Nanobody substitutions against an ACT domain protein from Baileyella intestinalis

The surface covered by the nanobody on this ACT domain-containing protein from Baileyella intestinalis spanned two helical stretches, a strand and nearby loops, mixing hydrophobic side chains with charged and polar ones. All the structures and binding effects described here were computed, and however reasonable they look, none was measured.

Target sequence: MRAIISVIGKDEIGILAKVSGLCAEKKANIVAVTQSVVEGYFSMTMIIQVEDMTCTIGELQNLLDERLPETKNRVMHEDIFYEMHRI

Starting nanobody: EVQLVESGGGVVQPGGSLRLSCVASRITSSDSYRAWYRQTPGNQRDWLATIFPGDETYYADSVKGRFTVSRDNAKNTVYLQMNSLRPEDTALYYCRDFDNEYWGQGTLVTVSS

Predicted structure:
């Protein structure tokens, strides 16, 4: 089972490192990362595997909000992400 | 553990309105997301709307502009306000808490003249 981490906000050094560090701590395996910076705005979408994760998706969301208070962070099941971002 | 109870369904004429409630039976994480789905017989559940921490909301195109999701954290309740109902909105409506992957029994909405 997979989940999506979305981080959007002002570009700052170390956002990817903070997110990936939390994933490693919680045993969420990172499958893919896409990120960009446009005119000082950072956007990242990360796909993770959660079957061995040591916390819930909601707990991961809360931890991200604590570590990255200046960005808008979302963690959701993959099926919700695709429904919300239908192309 | 966590049980979600949907209520507020019923029979309404086309163009009518209903408000659904989704009550969690025990304390959930504050700022957790919840989502609404619906299902017709023989089909998969269709996603309708999600409310995220900070009350940011997203909607499926089929209901955008007609449905509004909101939250009352003091009551562990998420609402779905359904306006301008159409016969194709007839379905069993479910809510989902992303900290739990269980579904409630649903609440039936019937839109017919």

Numbering runs sequentially along each chain and follows no antibody scheme. At the start, the binder's CDR1 and framework lay against the target's Ile80, CDR2 reached Arg74, Met76 and Met84, and CDR3 ran from Thr56 to Asp79. Each variant was compared with the working design, meaning the best one up to that point. Substituted residues always belong to the binder.

1. The first variant changed tyrosine 33 to aspartate in CDR1, plus proline 53 to glutamine and tyrosine 58 to phenylalanine in CDR2. On the target, Tyr33 had touched Met76 and Ile80 and hydrogen-bonded to His77, Pro53 had met Gln61 and Arg74, and Tyr58 had rested on Met84. Predicted binding was greatly improved, and this became the working design. Asp33 kept Ile80, Phe58 kept Met84, and Gln53 added a hydrogen bond to the target's Asn62. The pose shifted, moving the binder's Phe98 from Ile57 and Gly58 onto His77 and Ile80. The overall fit may have mattered more than any single substitution.

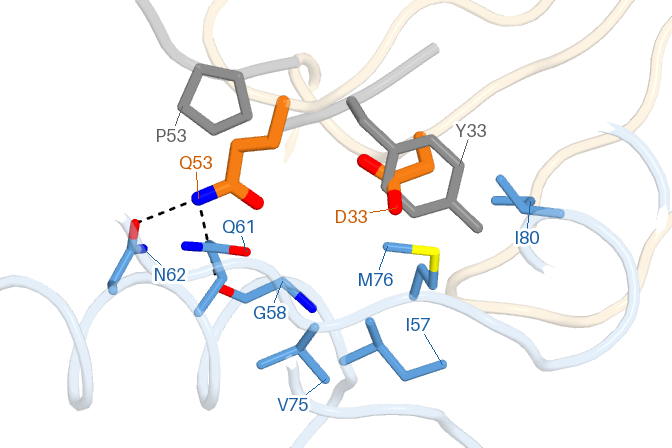
Asp33 and Gln53 near the target's Gln61, Asn62 and Ile80, with old side chains gray, new ones orange and target residues blue. The close-ups each come from a single predicted structure, whose polar contacts are dashed; the text follows the consensus of the predictions, so the two can differ.

2. In CDR3, phenylalanine 98 to tyrosine was paired with aspartate 99 to phenylalanine. Phe98 had lain against the target's His77 and Ile80, while Asp99 had hydrogen-bonded to Thr56 and the Gly58 backbone. The modelled interaction got weaker. Tyr98 held the same partners, but Phe99 traded those hydrogen bonds for packing against Ile57 and Gly58, and the binder's Gln53 lost its packing on Gln61. The lost polar contacts may have gone uncompensated in this setting.

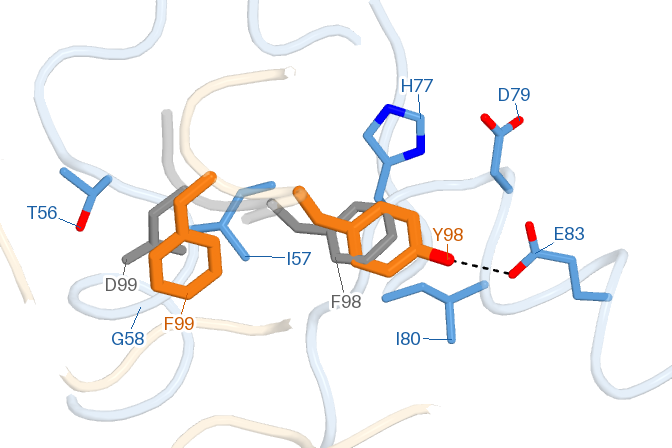
Tyr98 and Phe99 beside the target's Ile57, Gly58, His77 and Ile80.

3. The same positions took phenylalanine 98 to glutamine and aspartate 99 to lysine, replacing the ring on the target's His77 and Ile80 and the acid at Thr56. This was a much poorer predicted binder. No reliable pose emerged, so new contacts could not be read, though losing the ring and reversing a charge were both plausible costs.

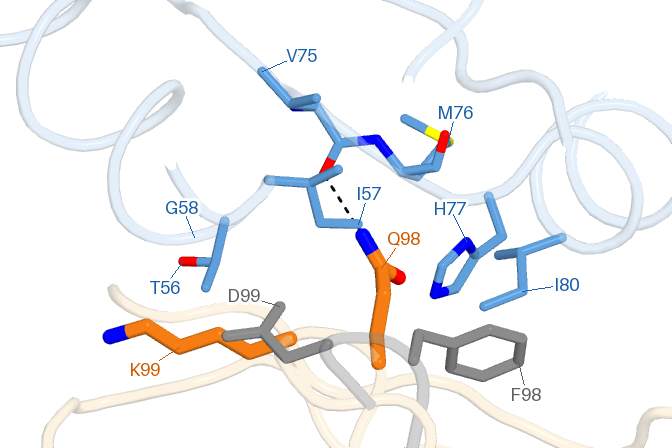
Gln98 and Lys99 with the target's Thr56, His77 and Ile80.

4. CDR2 received glutamine 53 to tyrosine and phenylalanine 58 to tyrosine. Gln53 had contacted the target's Gly58, Gln61, Asn62 and Arg74, and Phe58 had touched Met84. The pair was computed to be unfavorable. Tyr58 stayed on Met84, while Tyr53 kept Gln61 and hydrogen-bonded to Asn62 and Asp65. It lost the Gly58 contact and the backbone bond to Arg74, perhaps because the ring fitted less closely.

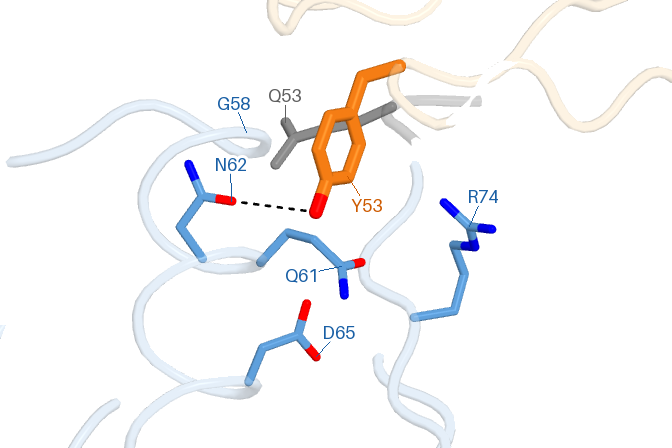
Tyrosine at 53 among the target's Gln61, Asn62, Asp65 and Arg74.

5. Arginine 96 to histidine, phenylalanine 98 to leucine and aspartate 99 to glutamate came together in CDR3. Arg96 had formed a salt bridge with the target's Asp79, Phe98 had covered His77 and Ile80, and Asp99 had bonded to Thr56. Predicted binding was sharply reduced, and the binder could not be placed with confidence. Histidine, shorter and mostly neutral, would probably struggle to replace that salt bridge.

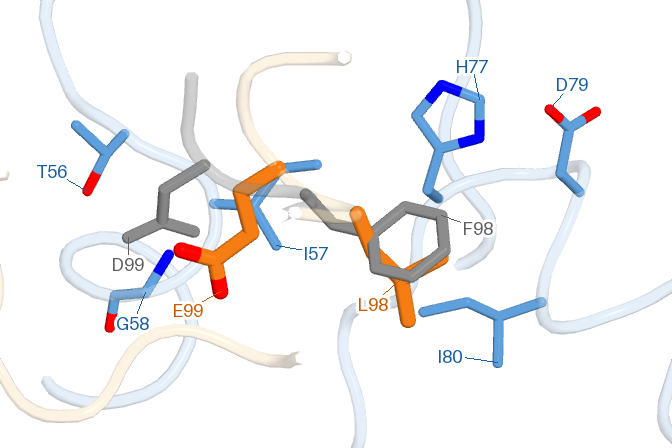
Leu98 and Glu99, laid onto the earlier pose, near the target's Thr56, His77 and Ile80.

6. Next came phenylalanine 52 to tyrosine, arginine 96 to methionine and glutamate 101 to aspartate. On the target, Phe52 had touched Arg74, Ile80 and Met84, Arg96 had paired with Asp79, and Glu101 had reached Met1 and His77. The set was predicted to impair binding severely and gave no dependable pose. Methionine removed the charge facing Asp79, although the other substitutions could also have contributed.

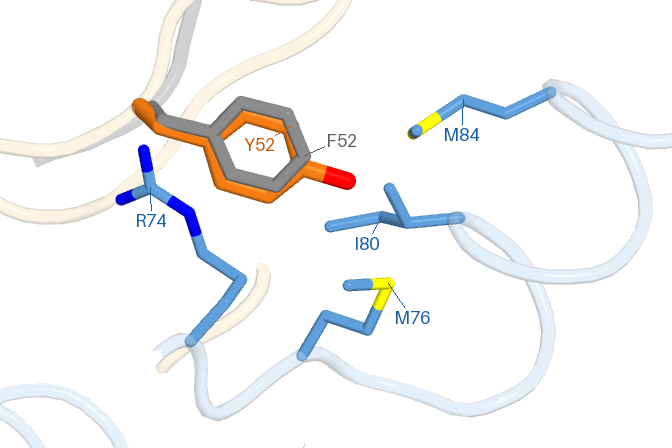
Tyr52, laid onto the earlier pose, by the target's Arg74, Ile80 and Met84.

7. Phenylalanine 52 to lysine, phenylalanine 58 to proline and phenylalanine 98 to aspartate replaced rings that had collectively covered the target's Arg74, His77, Ile80 and Met84. The modelled interaction became far weaker, with no trustworthy placement. Charges probably suited this largely hydrophobic patch poorly, and proline may have distorted the binder's strand.

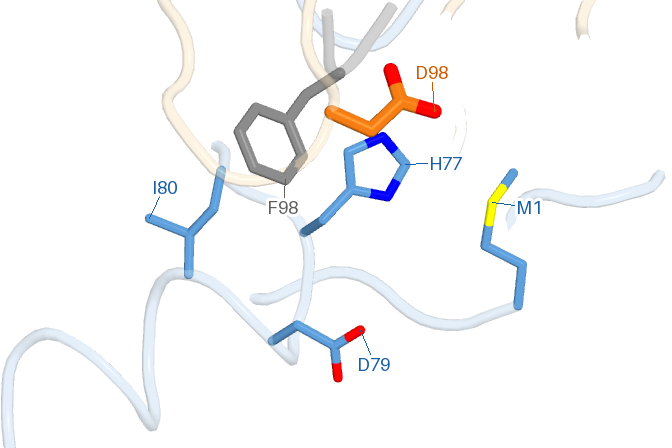
Asp98 near the target's His77, Asp79 and Ile80.

8. Arginine 96 to lysine and phenylalanine 98 to leucine altered the residues facing the target's Asp79 and its His77 and Ile80, respectively. The result was a far poorer predicted binder whose pose was uncertain. Charge and hydrophobicity were both preserved, suggesting that shape mattered, whether arginine's broad charged group, the flat ring or both.

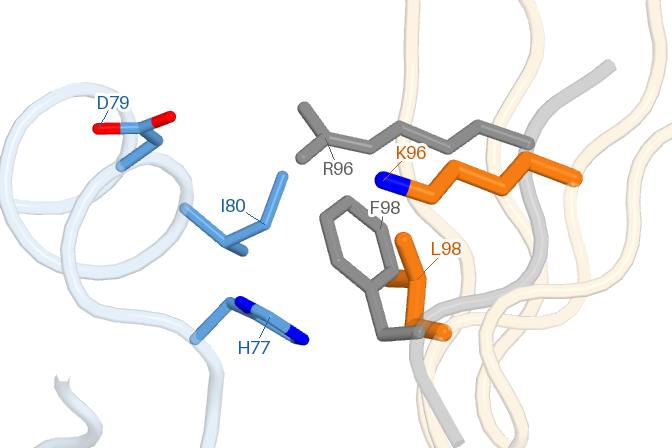
Lys96 and Leu98 with the target's His77, Asp79 and Ile80.

9. This variant combined phenylalanine 52 to tyrosine, phenylalanine 98 to valine and glutamate 101 to threonine. The old rings had flanked the target's Ile80, and Glu101 had hydrogen-bonded to His77. Predicted binding fell steeply, leaving no credible pose. The shorter residues at 98 and 101 may have failed to reach His77.

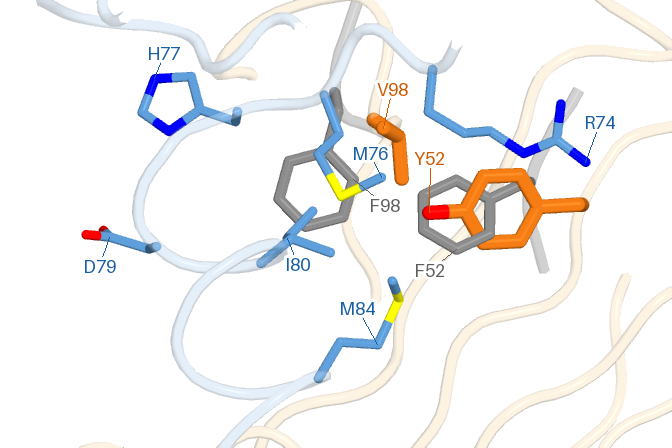
Tyr52 and Val98 around the target's Met76, His77 and Ile80.

10. Phenylalanine 52 to leucine accompanied aspartate 99 to phenylalanine. Phe52 had contacted the target's Arg74, Ile80 and Met84, and Asp99 had bonded to Thr56 and Gly58. The modelled interaction got stronger, making this the working design. Leu52 settled against Met76 and Ile80, and Phe99 formed backbone-to-backbone hydrogen bonds with Ile57 and Gly58. The binder's Asp33 gained a salt bridge to Arg74, possibly because leucine left more room, and Gln53 now hydrogen-bonded to Gln61. Phe99 had also appeared in variant 2, so its value may have depended on the accompanying substitution.

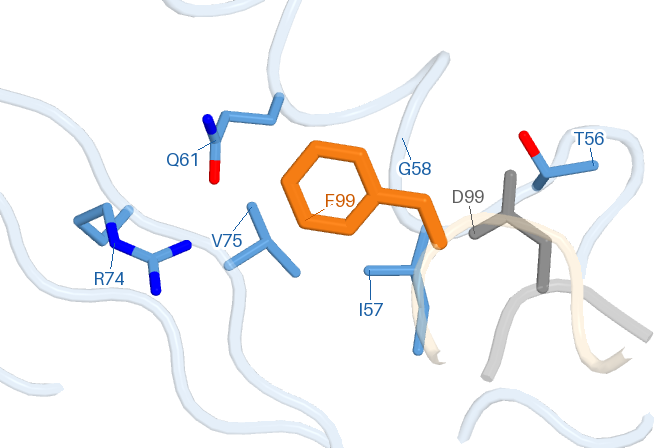
Phenylalanine at 99 beside the target's Thr56, Ile57 and Gly58.

11. Aspartate 33 to tryptophan, threonine 50 to isoleucine and phenylalanine 99 to histidine followed. Asp33 had paired with the target's Arg74, Thr50 had only grazed Glu83, and Phe99 had bonded to the Ile57 and Gly58 backbone. The combination was computed to be highly unfavorable, and its pose was unresolved. Tryptophan could not keep the salt bridge and may have crowded Ile80.

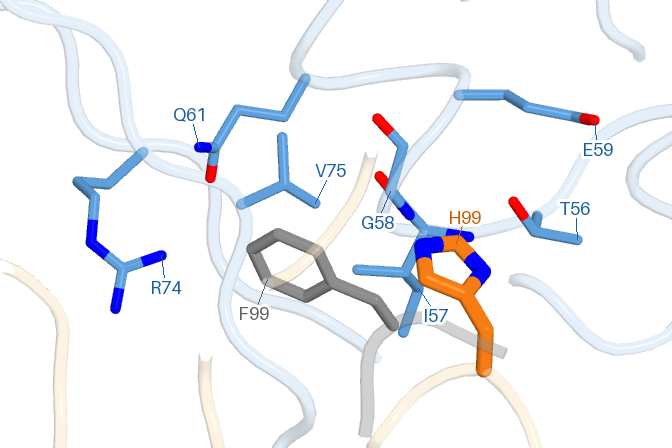
His99, laid onto the earlier pose, near the target's Thr56, Ile57 and Gly58.

12. The substitutions here were aspartate 33 to glutamine, threonine 50 to arginine and glutamine 53 to tyrosine. The old residues had met the target's Arg74 and Ile80, Glu83 (faintly) and Gln61, respectively. Predicted binding was greatly reduced, without a convincing pose. Removing an acid while adding a base may have made the approach to Arg74 less attractive.

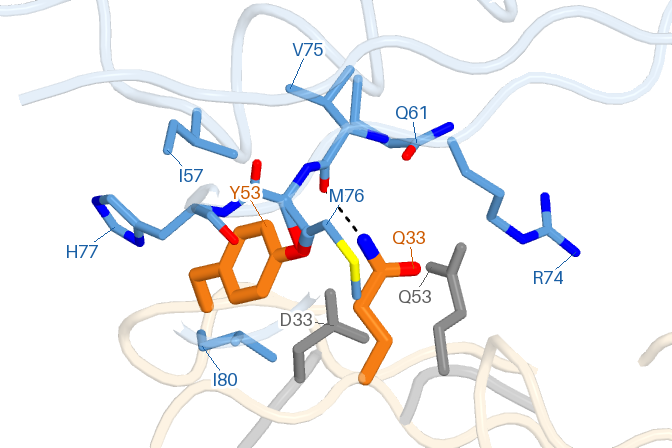
Gln33 and Tyr53 with the target's Gln61, Arg74 and Ile80.

13. Glutamine 53 to proline restored a starting residue, alongside arginine 96 to lysine. Gln53 had hydrogen-bonded to the target's Gln61, and Arg96 had bridged to Asp79. The modelled interaction got much weaker. In a shifted pose, Pro53 lay against Ile57, Gly58 and Gln61, while Lys96 found no stable partner. The binder's Asp33 left Arg74 for His77, and Leu52 lost Ile80. The broken salt bridges were a likely cost.

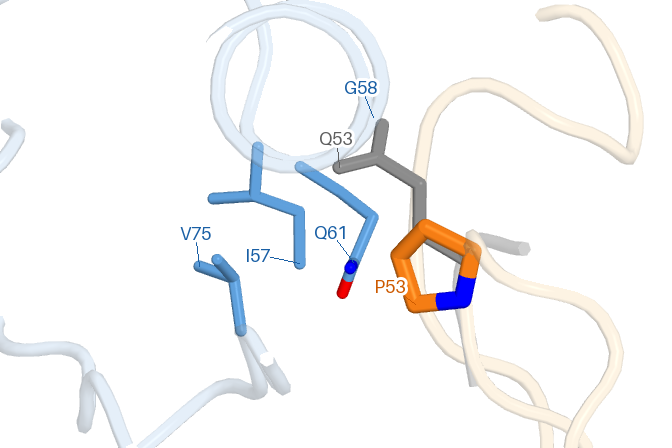
Proline at 53 near the target's Ile57, Gly58 and Gln61, with the old binder laid onto the new pose.

14. Phenylalanine 98 to alanine and phenylalanine 99 to tyrosine changed the neighboring rings on the target's His77 and Ile80 and on Gly58. They were predicted to impair binding heavily, and no firm pose was found. Alanine probably left a gap over Ile80, though the added hydroxyl at 99 was not tested alone.

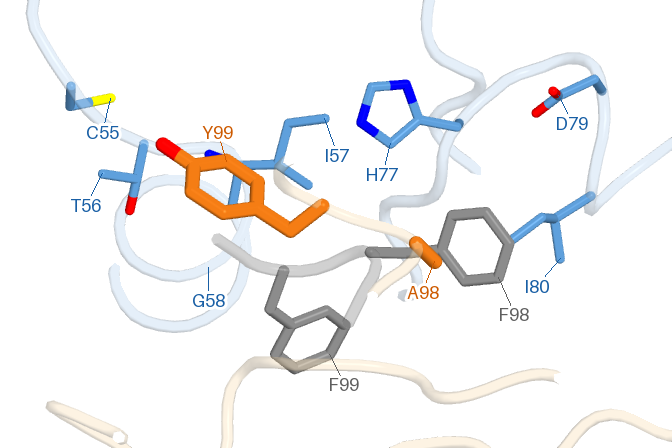
Ala98 and Tyr99 by the target's Gly58, His77 and Ile80.

15. CDR3 took arginine 96 to histidine, phenylalanine 99 to valine and asparagine 100 to tyrosine. Arg96 had engaged the target's Asp79, Phe99 had met Ile57 and Gly58, and Asn100 had just brushed Thr56. This was a much poorer predicted binder, with an unreliable pose. Loss of the Asp79 pairing was again a possible cause.

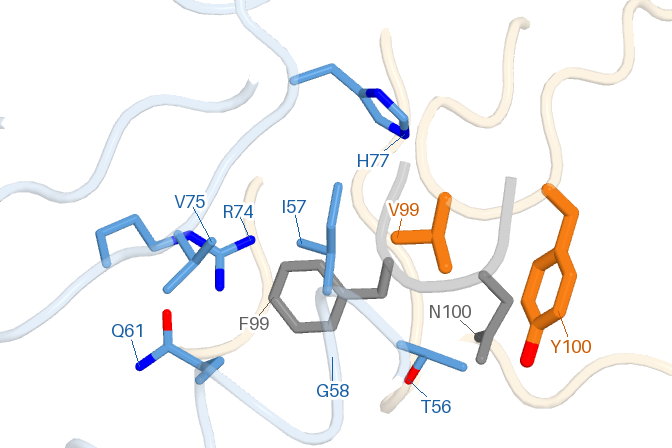
Val99 and Tyr100 near the target's Thr56, Ile57 and Gly58.

16. Glutamine 53 to proline joined phenylalanine 98 to aspartate and phenylalanine 99 to glutamate. The old residues had contacted the target's Gln61, His77 and Ile80, and Ile57 and Gly58, in that order. Predicted binding dropped sharply, and the binder had no well-defined position. The new acids gave up ring packing and may have been repelled by the target's Asp79 and Glu59.

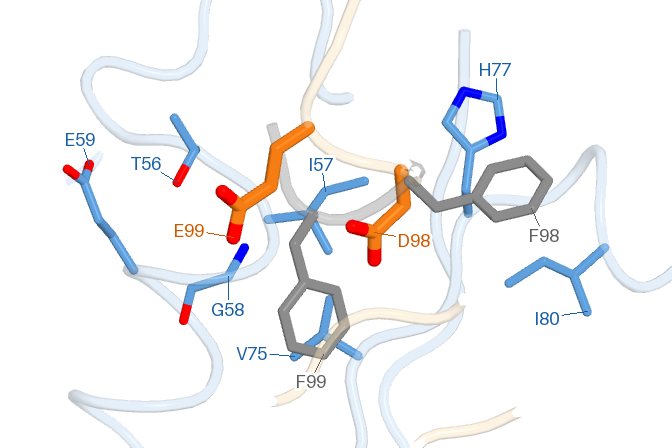
Asp98 and Glu99, laid onto the earlier pose, with the target's Gly58, Glu59, His77 and Ile80.

17. Aspartate 33 to serine and phenylalanine 98 to glycine replaced residues that had both touched the target's Ile80 and had reached Arg74 and His77, respectively. The pair was computed to be strongly unfavorable and yielded no dependable pose. Stripping a salt bridge and a ring together probably left too little to hold this region.

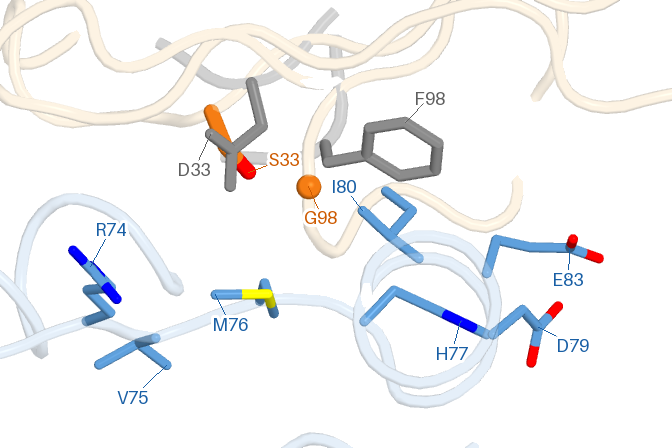
Ser33 and Gly98 with the target's Arg74, His77 and Ile80.

18. Phenylalanine 98 to tyrosine was combined with asparagine 100 to serine. Phe98 had rested on the target's His77 and Ile80, while Asn100 had scarcely reached Thr56. Predicted binding was improved, and both substitutions were kept. Tyr98 preserved the packing and added a hydrogen bond to Glu83, while Ser100 remained peripheral. The binder's Trp47 gained contact with Arg86, although Glu101 lost its bond to His77. The Glu83 bond, absent from Tyr98 in variant 2, was a plausible reason, but neither substitution was isolated.

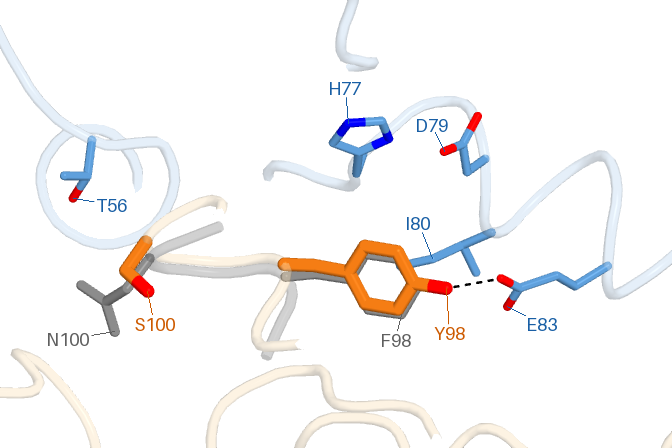
Tyr98 and Ser100 near the target's Thr56, His77, Ile80 and Glu83.

Variant 18 was the best design overall and a far better predicted binder than the start, with a confidently modelled interface. It carried Asp33, Leu52, Gln53, Phe58, Tyr98, Phe99 and Ser100.

Final nanobody: EVQLVESGGGVVQPGGSLRLSCVASRITSSDSDRAWYRQTPGNQRDWLATILQGDETFYADSVKGRFTVSRDNAKNTVYLQMNSLRPEDTALYYCRDYFSEYWGQGTLVTVSS

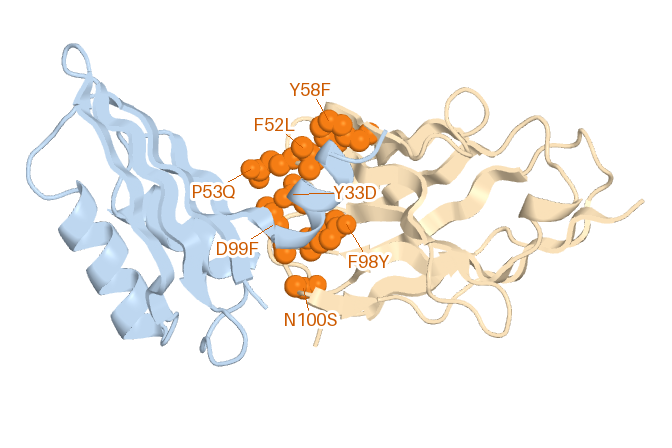
The final complex, with the target pale blue, the binder pale orange and side chains that differ from the start as orange spheres.

The predictions favored hydrophobic cover for the target's Met76, Ile80 and Met84, supplied by the binder's Leu52, Phe58 and an aromatic ring at 98 that also lay against His77. Around that patch, they favored arginine at 96 for the target's Asp79, aspartate at 33 for Arg74, and glutamine at 53 for Gln61. The target's Glu83 took hydrogen bonds from the binder's Tyr37, Trp47, Thr50 and Tyr98, while Phe99 met the backbone of Ile57 and Gly58.

The choices to avoid, on these predictions, were a nonaromatic residue at 98, any of the tested replacements for Arg96 (even lysine), and removal of the acid at 33. Each was tried only alongside other substitutions, so the evidence lies in the recurring pattern.